Biochemist: The target is a DUF2845 domain-containing protein from Geobacteraceae: MRFLGAITLSFLLALPAWATENPTMICPKGIVSDGDYQVEVLAKCGEPAAKIRREEKRFEKVRDGGREKTLASTVTVDEWTFNFGPQEFLQLVVIEDGRVKRIESLGYGY

The starting minibinder is: NLNPAEEKAARKVFYKMVRKDLRKILRAIKKGKSPAFLLRLIRKLKRKAAKAPIDDEDVDKLLNSLEWHVERGDPADFLIHVVNQQIKFLQ

Predicted starting complex, target first:
Amino acid sequence: MRFLGAITLSFLLALPAWATENPTMICPKGIVSDGDYQVEVLAKCGEPAAKIRREEKRFEKVRDGGREKTLASTVTVDEWTFNFGPQEFLQLVVIEDGRVKRIESLGYGY
Amino acid sequence: NLNPAEEKAARKVFYKMVRKDLRKILRAIKKGKSPAFLLRLIRKLKRKAAKAPIDDEDVDKLLNSLEWHVERGDPADFLIHVVNQQIKFLQ
């Protein structure tokens, strides 16, 4: 029993979800940050090593005539992965509707 | 107002100052200094950068990013990687 408690505590404390998120990505021709246009990412960083595009539904509650309504909308999400070599982290750039929403470090690149 | 040649020369001097202070922060990280100590060094560098005769958006982004990583409590090995990449960018 004593060994299982130590293992689970270490796992819970060592890897919070926020540990991979970065405010910026350093590219050869400039620094990418949240809110940058997708075209700026191309200009600063060049073509990503991988691209995924998906649609994601979002739900928003709004007030109309004193009543609450749920509105659905669709967000285009682009997931661009950049490889800067084996001594750098792979970087995932999440782009929503043409703007950088977040940047995440993954494992080491290649 | 600086002309393009004067701006380029001023930016070179400015980047050299920033790299020097980043190396100071790098040494402090390697010595195991506390997050509070590191934040004081970073914020001092941000104030020095704000007083420089050149305004550089990339330097602002780098220093804010380093501050953010230290405030989050990121491990020393990761901070060393971040600072080394910042120094490389400012070459």
């Amino acid at each position: 029993m004593r060994f299982l408690g130590a293992i689970t505590l270490s796992f819970l404390l060592a890897l919070p979800a926020w540990a991979t998120e970065n405010p910026t990505m350093i590219c050869p021709k400039g620094i990418v940050s949240d809110g940058d246009y997708q075209v700026e990412v191309l200009a600063k960083c060049g073509e990503p090593a991988a691209k995924i595009r998906r649609e994601e539904k979002r739900f928003e509650k709004v007030r109309d005539g004193g009543r609450e309504k749920t509105l659905a909308s669709t967000v285009t999400v682009d997931e661009w992965t950049f490889n800067f070599g084996p001594q750098e982290f792979l970087q995932l750039v999440v782009i929503e509707d043409g703007r950088v929403k977040r940047i995440e470090s993954l494992g080491y690149g290649y | 107002n600086l002309n393009p040649a004067e701006e380029k020369a001023a930016r070179k001097v400015f980047y050299k100052m920033v790299r020097k202070d980043l190396r100071k922060i790098l040494r402090a990280i390697k010595k195991g200094k506390s997050p509070a100590f590191l934040l004081r060094l970073i914020r001092k560098l941000k104030r020095k950068a704000a007083k420089a005769p050149i305004d550089d958006e990339d330097v602002d982004k780098l220093l804010n990013s380093l501050e953010w990583h230290v405030e989050r409590g990121d491990p020393a090995d990761f901070l060393i990687h971040v600072v080394n990449q910042q120094i490389k960018f400012l070459q």

All structures and binding outcomes here are computed rather than measured. What does D74R do in the binder?

Structural biologist: It is predicted to improve binding. Asp74, in a binder loop, has no steady partner, whereas arginine lies against target Thr20 and hydrogen-bonds to the backbone of target Glu21. Its reach and ability to donate hydrogen bonds probably suit that loop of the target. This mutant becomes the incumbent, the design to build on.

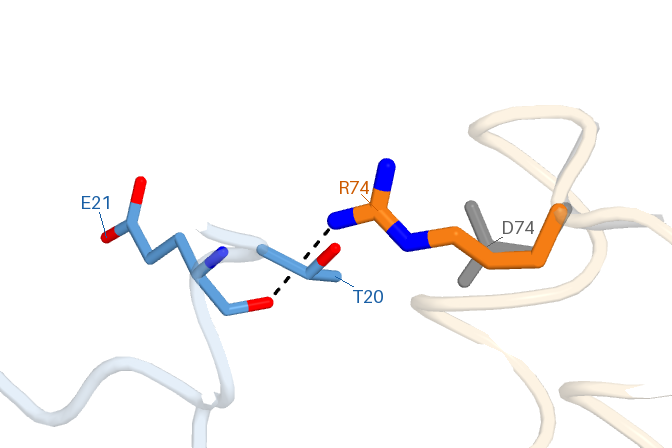
D74R beside target Thr20 and Glu21, with the old side chain gray, the new one orange and target residues blue. Dashes in these pictures mark polar contacts in a single prediction; the description keeps to bonds found in a majority of the models.

Biochemist: And H69F, in helix 3?

Structural biologist: Predicted affinity decreases sharply. Phenylalanine touches target Asn22 and Pro23 but cannot make histidine's hydrogen bond to Asn22, and binder Arg74 loses its backbone bond too. Those polar contacts may be worth more than extra packing, so His69 stays.

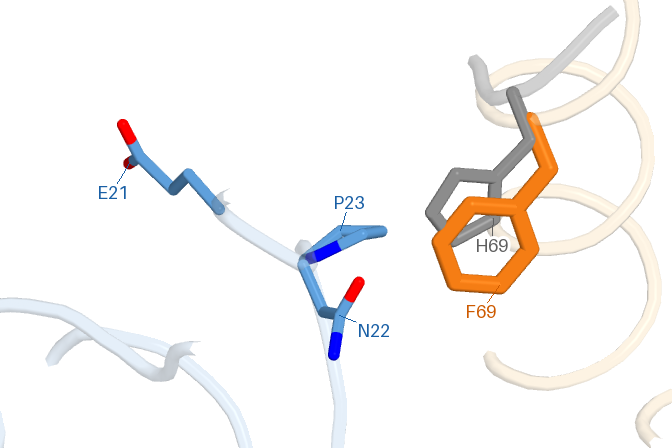
H69F with target Glu21, Asn22 and Pro23.

Biochemist: How do D58W and K88R fare together?

Structural biologist: The pair ranks higher and is carried forward. In helix 3, Asp58 touches only target Ile31, while the broad tryptophan ring also covers Gly30. In helix 4, Lys88 only grazes target Glu88, while arginine forms a salt bridge with it. Either substitution, or both, could supply the gain.

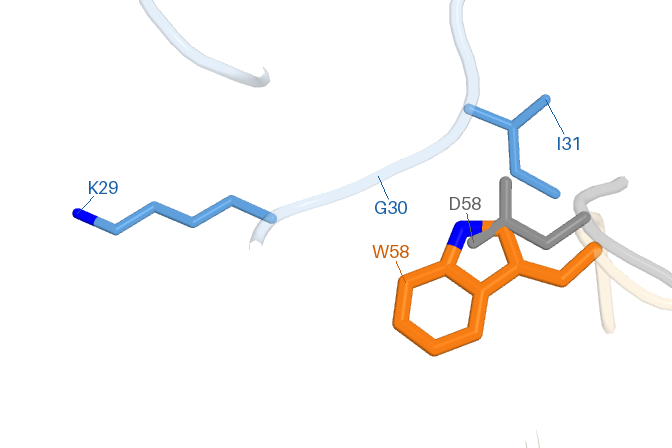
D58W with target Lys29, Gly30 and Ile31.

Biochemist: What about K61L with Q86H?

Structural biologist: That combination is expected to hurt, so the incumbent stands. Leucine keeps Lys61's contact with target Ile31 and removes a positive charge near target Lys44. Binder position 86 just brushes target Ile26 either way. Binder His81 loses contact with target Glu88, but neither substitution can be singled out.

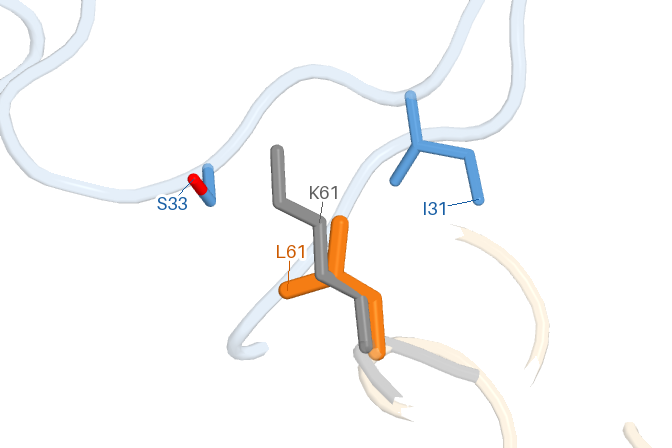
K61L with target Ile31 and Ser33.

Biochemist: What happens with F78I, in helix 4?

Structural biologist: It ranks lower. Binder Phe78 spans target Thr20 and Phe89, whereas isoleucine reaches only the latter. The smaller, branched side chain seems unable to cover the same surface.

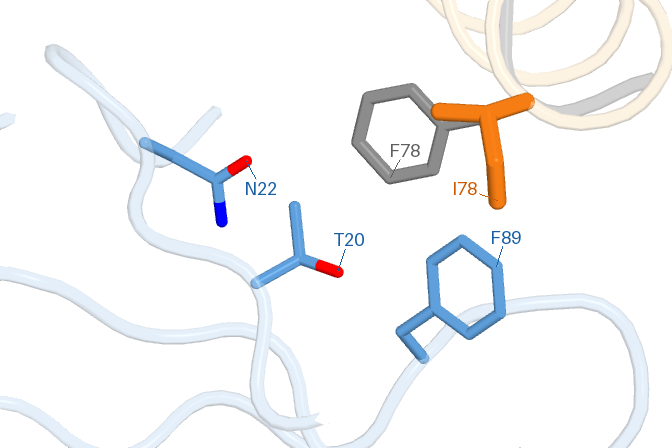
F78I with target Thr20, Asn22 and Phe89.

Biochemist: And L62Y, in helix 3?

Structural biologist: The calculation strongly disfavors it. Binder Leu62 nestles against target Ile26 and Ile31, a hydrophobic patch on the strands. Tyrosine may be too bulky or polar there, but the mutant cannot be placed reliably, so its contacts are unknown.

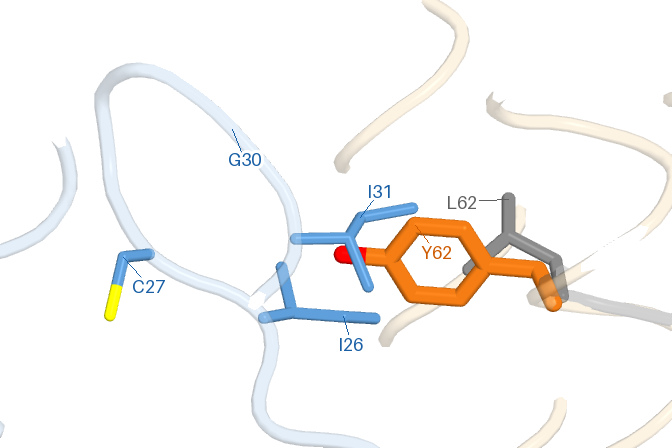
L62Y laid onto the incumbent's pose, with target Ile26, Cys27, Gly30 and Ile31.

Biochemist: Suppose K61R accompanies F78I?

Structural biologist: That mutant ranks far below the incumbent. Arg61 keeps lysine's packing against target Ile31, adding hydrogen bonds to that residue's backbone and target Ser33, plus a salt bridge to target Asp36. However, binder Ile78 has no steady contact, and binder His69 leaves target Asn22. F78I alone costs less, so arginine may shift the interface unfavorably in this pairing.

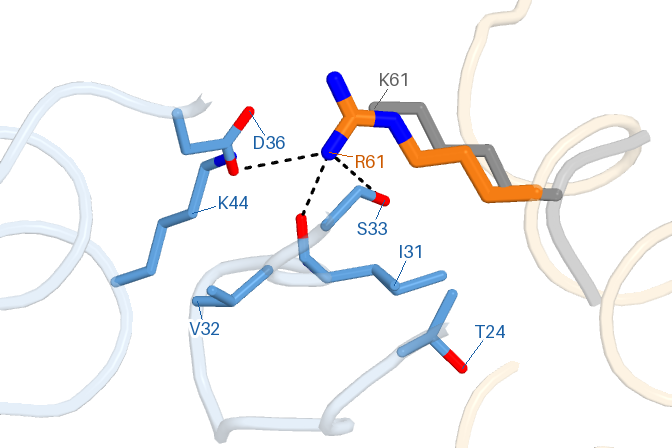
K61R with target Ile31, Ser33, Asp36 and Lys44.

Biochemist: How does R74K compare?

Structural biologist: It is predicted to impair binding substantially. Lysine keeps the charge, the packing against target Thr20 and the bond to target Glu21's backbone, and even adds a hydrogen bond to Thr20. The contacts don't explain this loss.

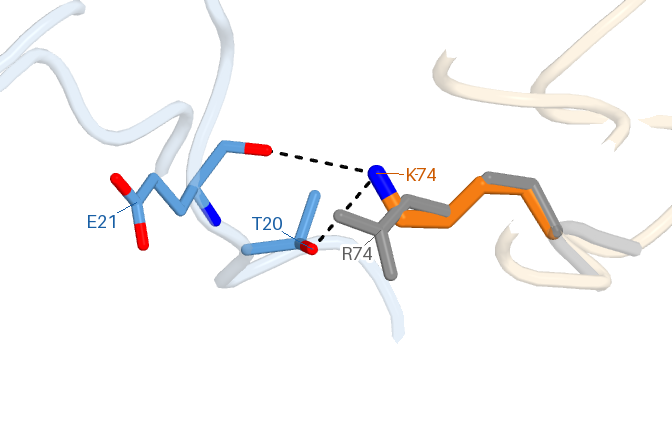
R74K with target Thr20 and Glu21.

Biochemist: What does H69L do?

Structural biologist: It is expected to hurt badly. Like phenylalanine, leucine rests against target Asn22 and Pro23 without histidine's hydrogen bond. Added packing by binder Ser65 and Phe78 apparently cannot compensate.

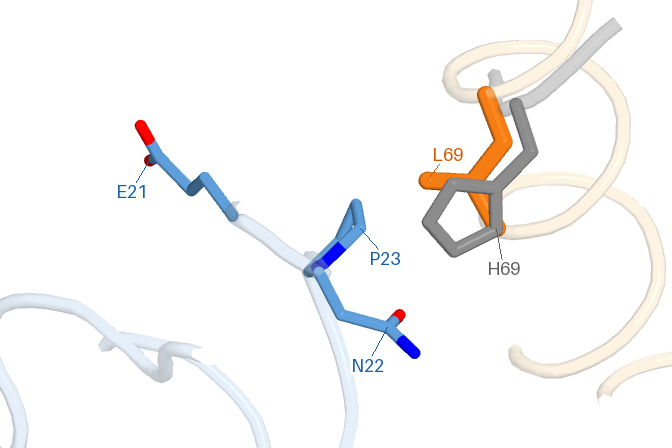
H69L with target Glu21, Asn22 and Pro23.

Biochemist: And F78L?

Structural biologist: Predicted affinity decreases. Leucine holds on to target Phe89 but loses target Thr20, just as isoleucine does. Hydrophobicity alone seems insufficient without the ring's reach and flat shape.

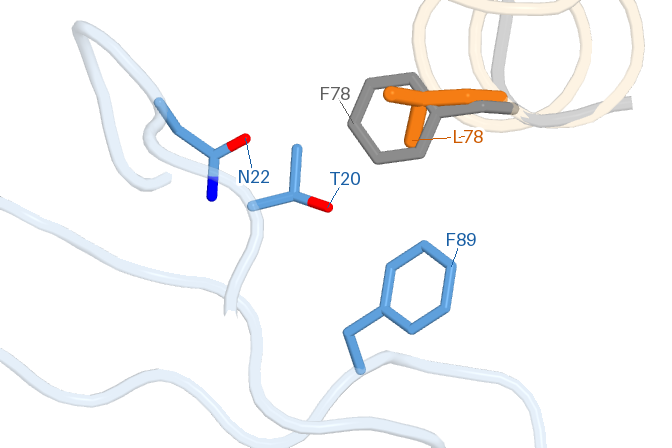
F78L with target Thr20, Asn22 and Phe89.

Biochemist: What about F89V, in the binder's helix 4?

Structural biologist: The calculation disfavors it. The binder's own Phe89 lies across target Ile26, Gly30 and Ile31, while valine touches only Ile26. The likely cost is leaving part of that nonpolar patch uncovered.

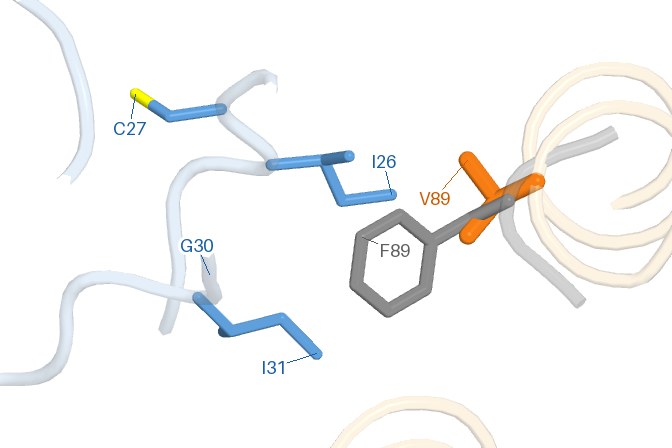
Binder F89V with target Ile26, Cys27, Gly30 and Ile31.

Biochemist: How does H69Y rank?

Structural biologist: Much lower. Tyrosine meets target Asn22 and Pro23, but its hydroxyl does not replace histidine's hydrogen bond to Asn22. Binder Arg74 picks up a bond to that asparagine without rescuing the mutant. Phenylalanine, leucine and tyrosine together suggest that histidine's compact, polar ring is what fits.

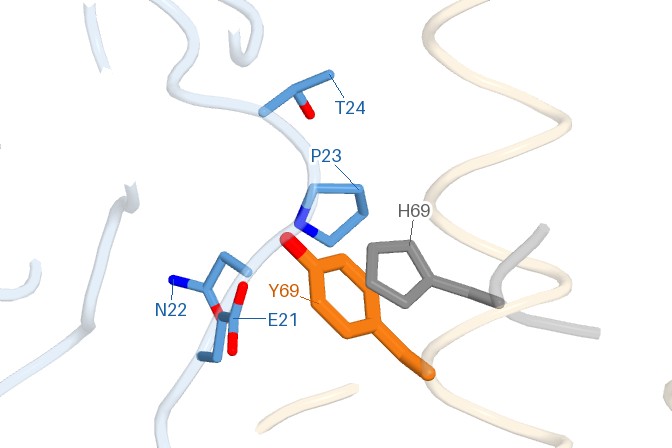
H69Y with target Glu21, Asn22, Pro23 and Thr24.

Biochemist: What comes of F78W?

Structural biologist: A large decrease in predicted affinity. Tryptophan keeps phenylalanine's contacts with target Thr20 and Phe89 and adds target Ser105, so lost contacts are not the explanation. The larger ring may simply fit awkwardly.

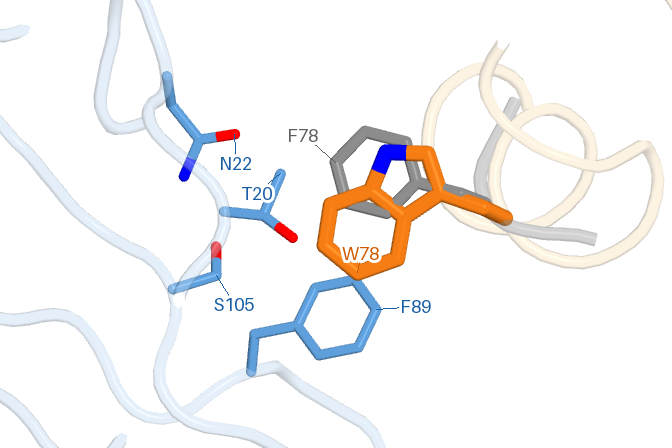
F78W with target Thr20, Asn22, Phe89 and Ser105.

Biochemist: And R74L?

Structural biologist: It is strongly disfavored by the calculation, leaving the incumbent unchanged. Leucine still leans on target Thr20, but its side chain cannot bond to target Glu21's backbone. That may contribute, although lysine keeps the bond and also ranks far lower, so something more particular to arginine seems involved.

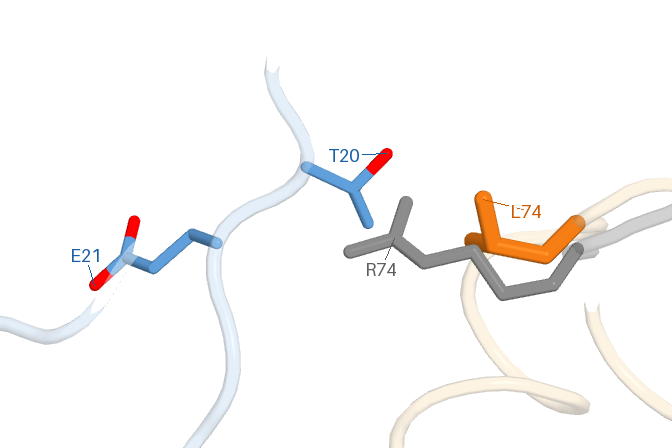
R74L with target Thr20 and Glu21.

Biochemist: What does H81P do in helix 4?

Structural biologist: It is expected to help, and this mutant becomes the incumbent. Histidine touches target Glu88 and Phe89, while proline sits against target Phe89 and Tyr108. Binder Phe78 also gains target Ser105, and binder Gln85 settles against target Glu88. Proline often disrupts helices, but its ring stacks well on aromatic side chains, which may outweigh that cost here.

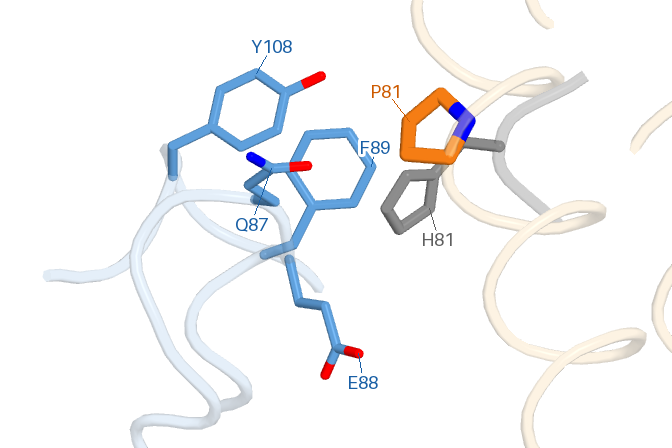
H81P with target Gln87, Glu88, Phe89 and Tyr108.

Biochemist: How about F78N with F89W?

Structural biologist: Together they are predicted to impair binding severely. In the incumbent, binder Phe78 contacts target Thr20, Phe89 and Ser105, and binder Phe89 covers target Ile26, Gly30 and Ile31. The mutant has no trustworthy placement. A small polar residue at one site and extra bulk at the other could each be responsible.

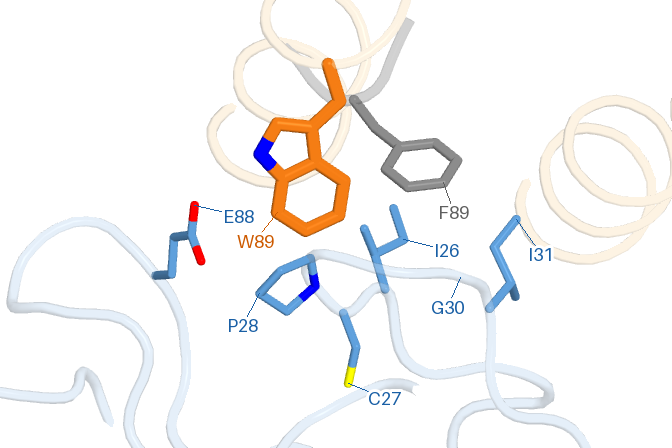
Binder F89W laid onto the incumbent's pose, with target Ile26, Pro28, Gly30, Ile31 and Glu88.

Biochemist: And R74K, now with Pro81 present?

Structural biologist: It ranks lower than the incumbent. Lysine keeps the bond to target Glu21's backbone but packs against target Ala19 instead of Thr20, and binder Phe78 loses that threonine too. This may contribute, though the earlier lysine mutant is disfavored with those contacts intact. Arg74 stays.

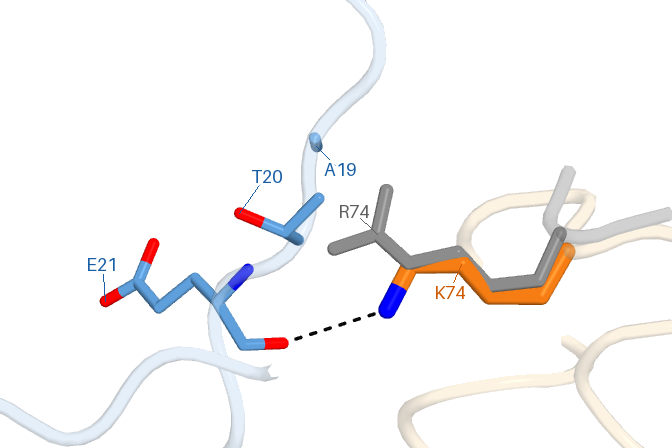
R74K with target Ala19, Thr20 and Glu21.

Biochemist: Which design ranks highest overall?

Structural biologist: The one carrying D58W, D74R, H81P and K88R. It ranks far above the start, and its interface is predicted with confidence: NLNPAEEKAARKVFYKMVRKDLRKILRAIKKGKSPAFLLRLIRKLKRKAAKAPIDDEWVDKLLNSLEWHVERGRPADFLIPVVNQQIRFLQ

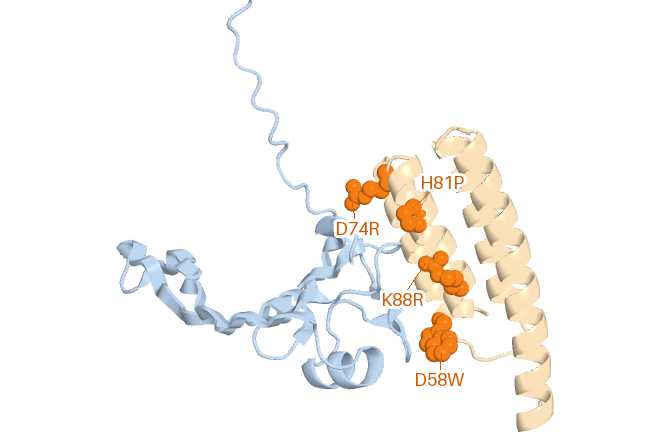
The whole final complex, with the target pale blue, the binder pale orange and side chains that differ from the start as orange spheres.

Biochemist: So what does this target want from a binder?

Structural biologist: The predictions favor hydrophobic cover over target Ile26, Gly30 and Ile31, supplied by binder Leu62 and Phe89 with Trp58 alongside. Around target Phe89 and Tyr108, they favor a phenyl ring at binder position 78 and a compact proline at 81.

Along the target loop from Thr20 to Asn22, they favor particular polar side chains: binder His69 bonding to Asn22, and Arg74 reaching the Glu21 backbone. Binder Arg88 pairs with target Glu88, though its benefit cannot be separated from Trp58's. Binder Ser65, Trp68 and Gln85 also make contacts, but no mutant tests them.

The calculations argue against replacing binder His69 with residues that lose its hydrogen bond, swapping Arg74 for lysine or leucine, going smaller or larger at 78, putting tyrosine at 62, or shrinking 89 to valine. At positions 69, 74 and 78, even mutants that add contacts rank lower, so the predictions appear to favor precise fit over sheer amount of contact.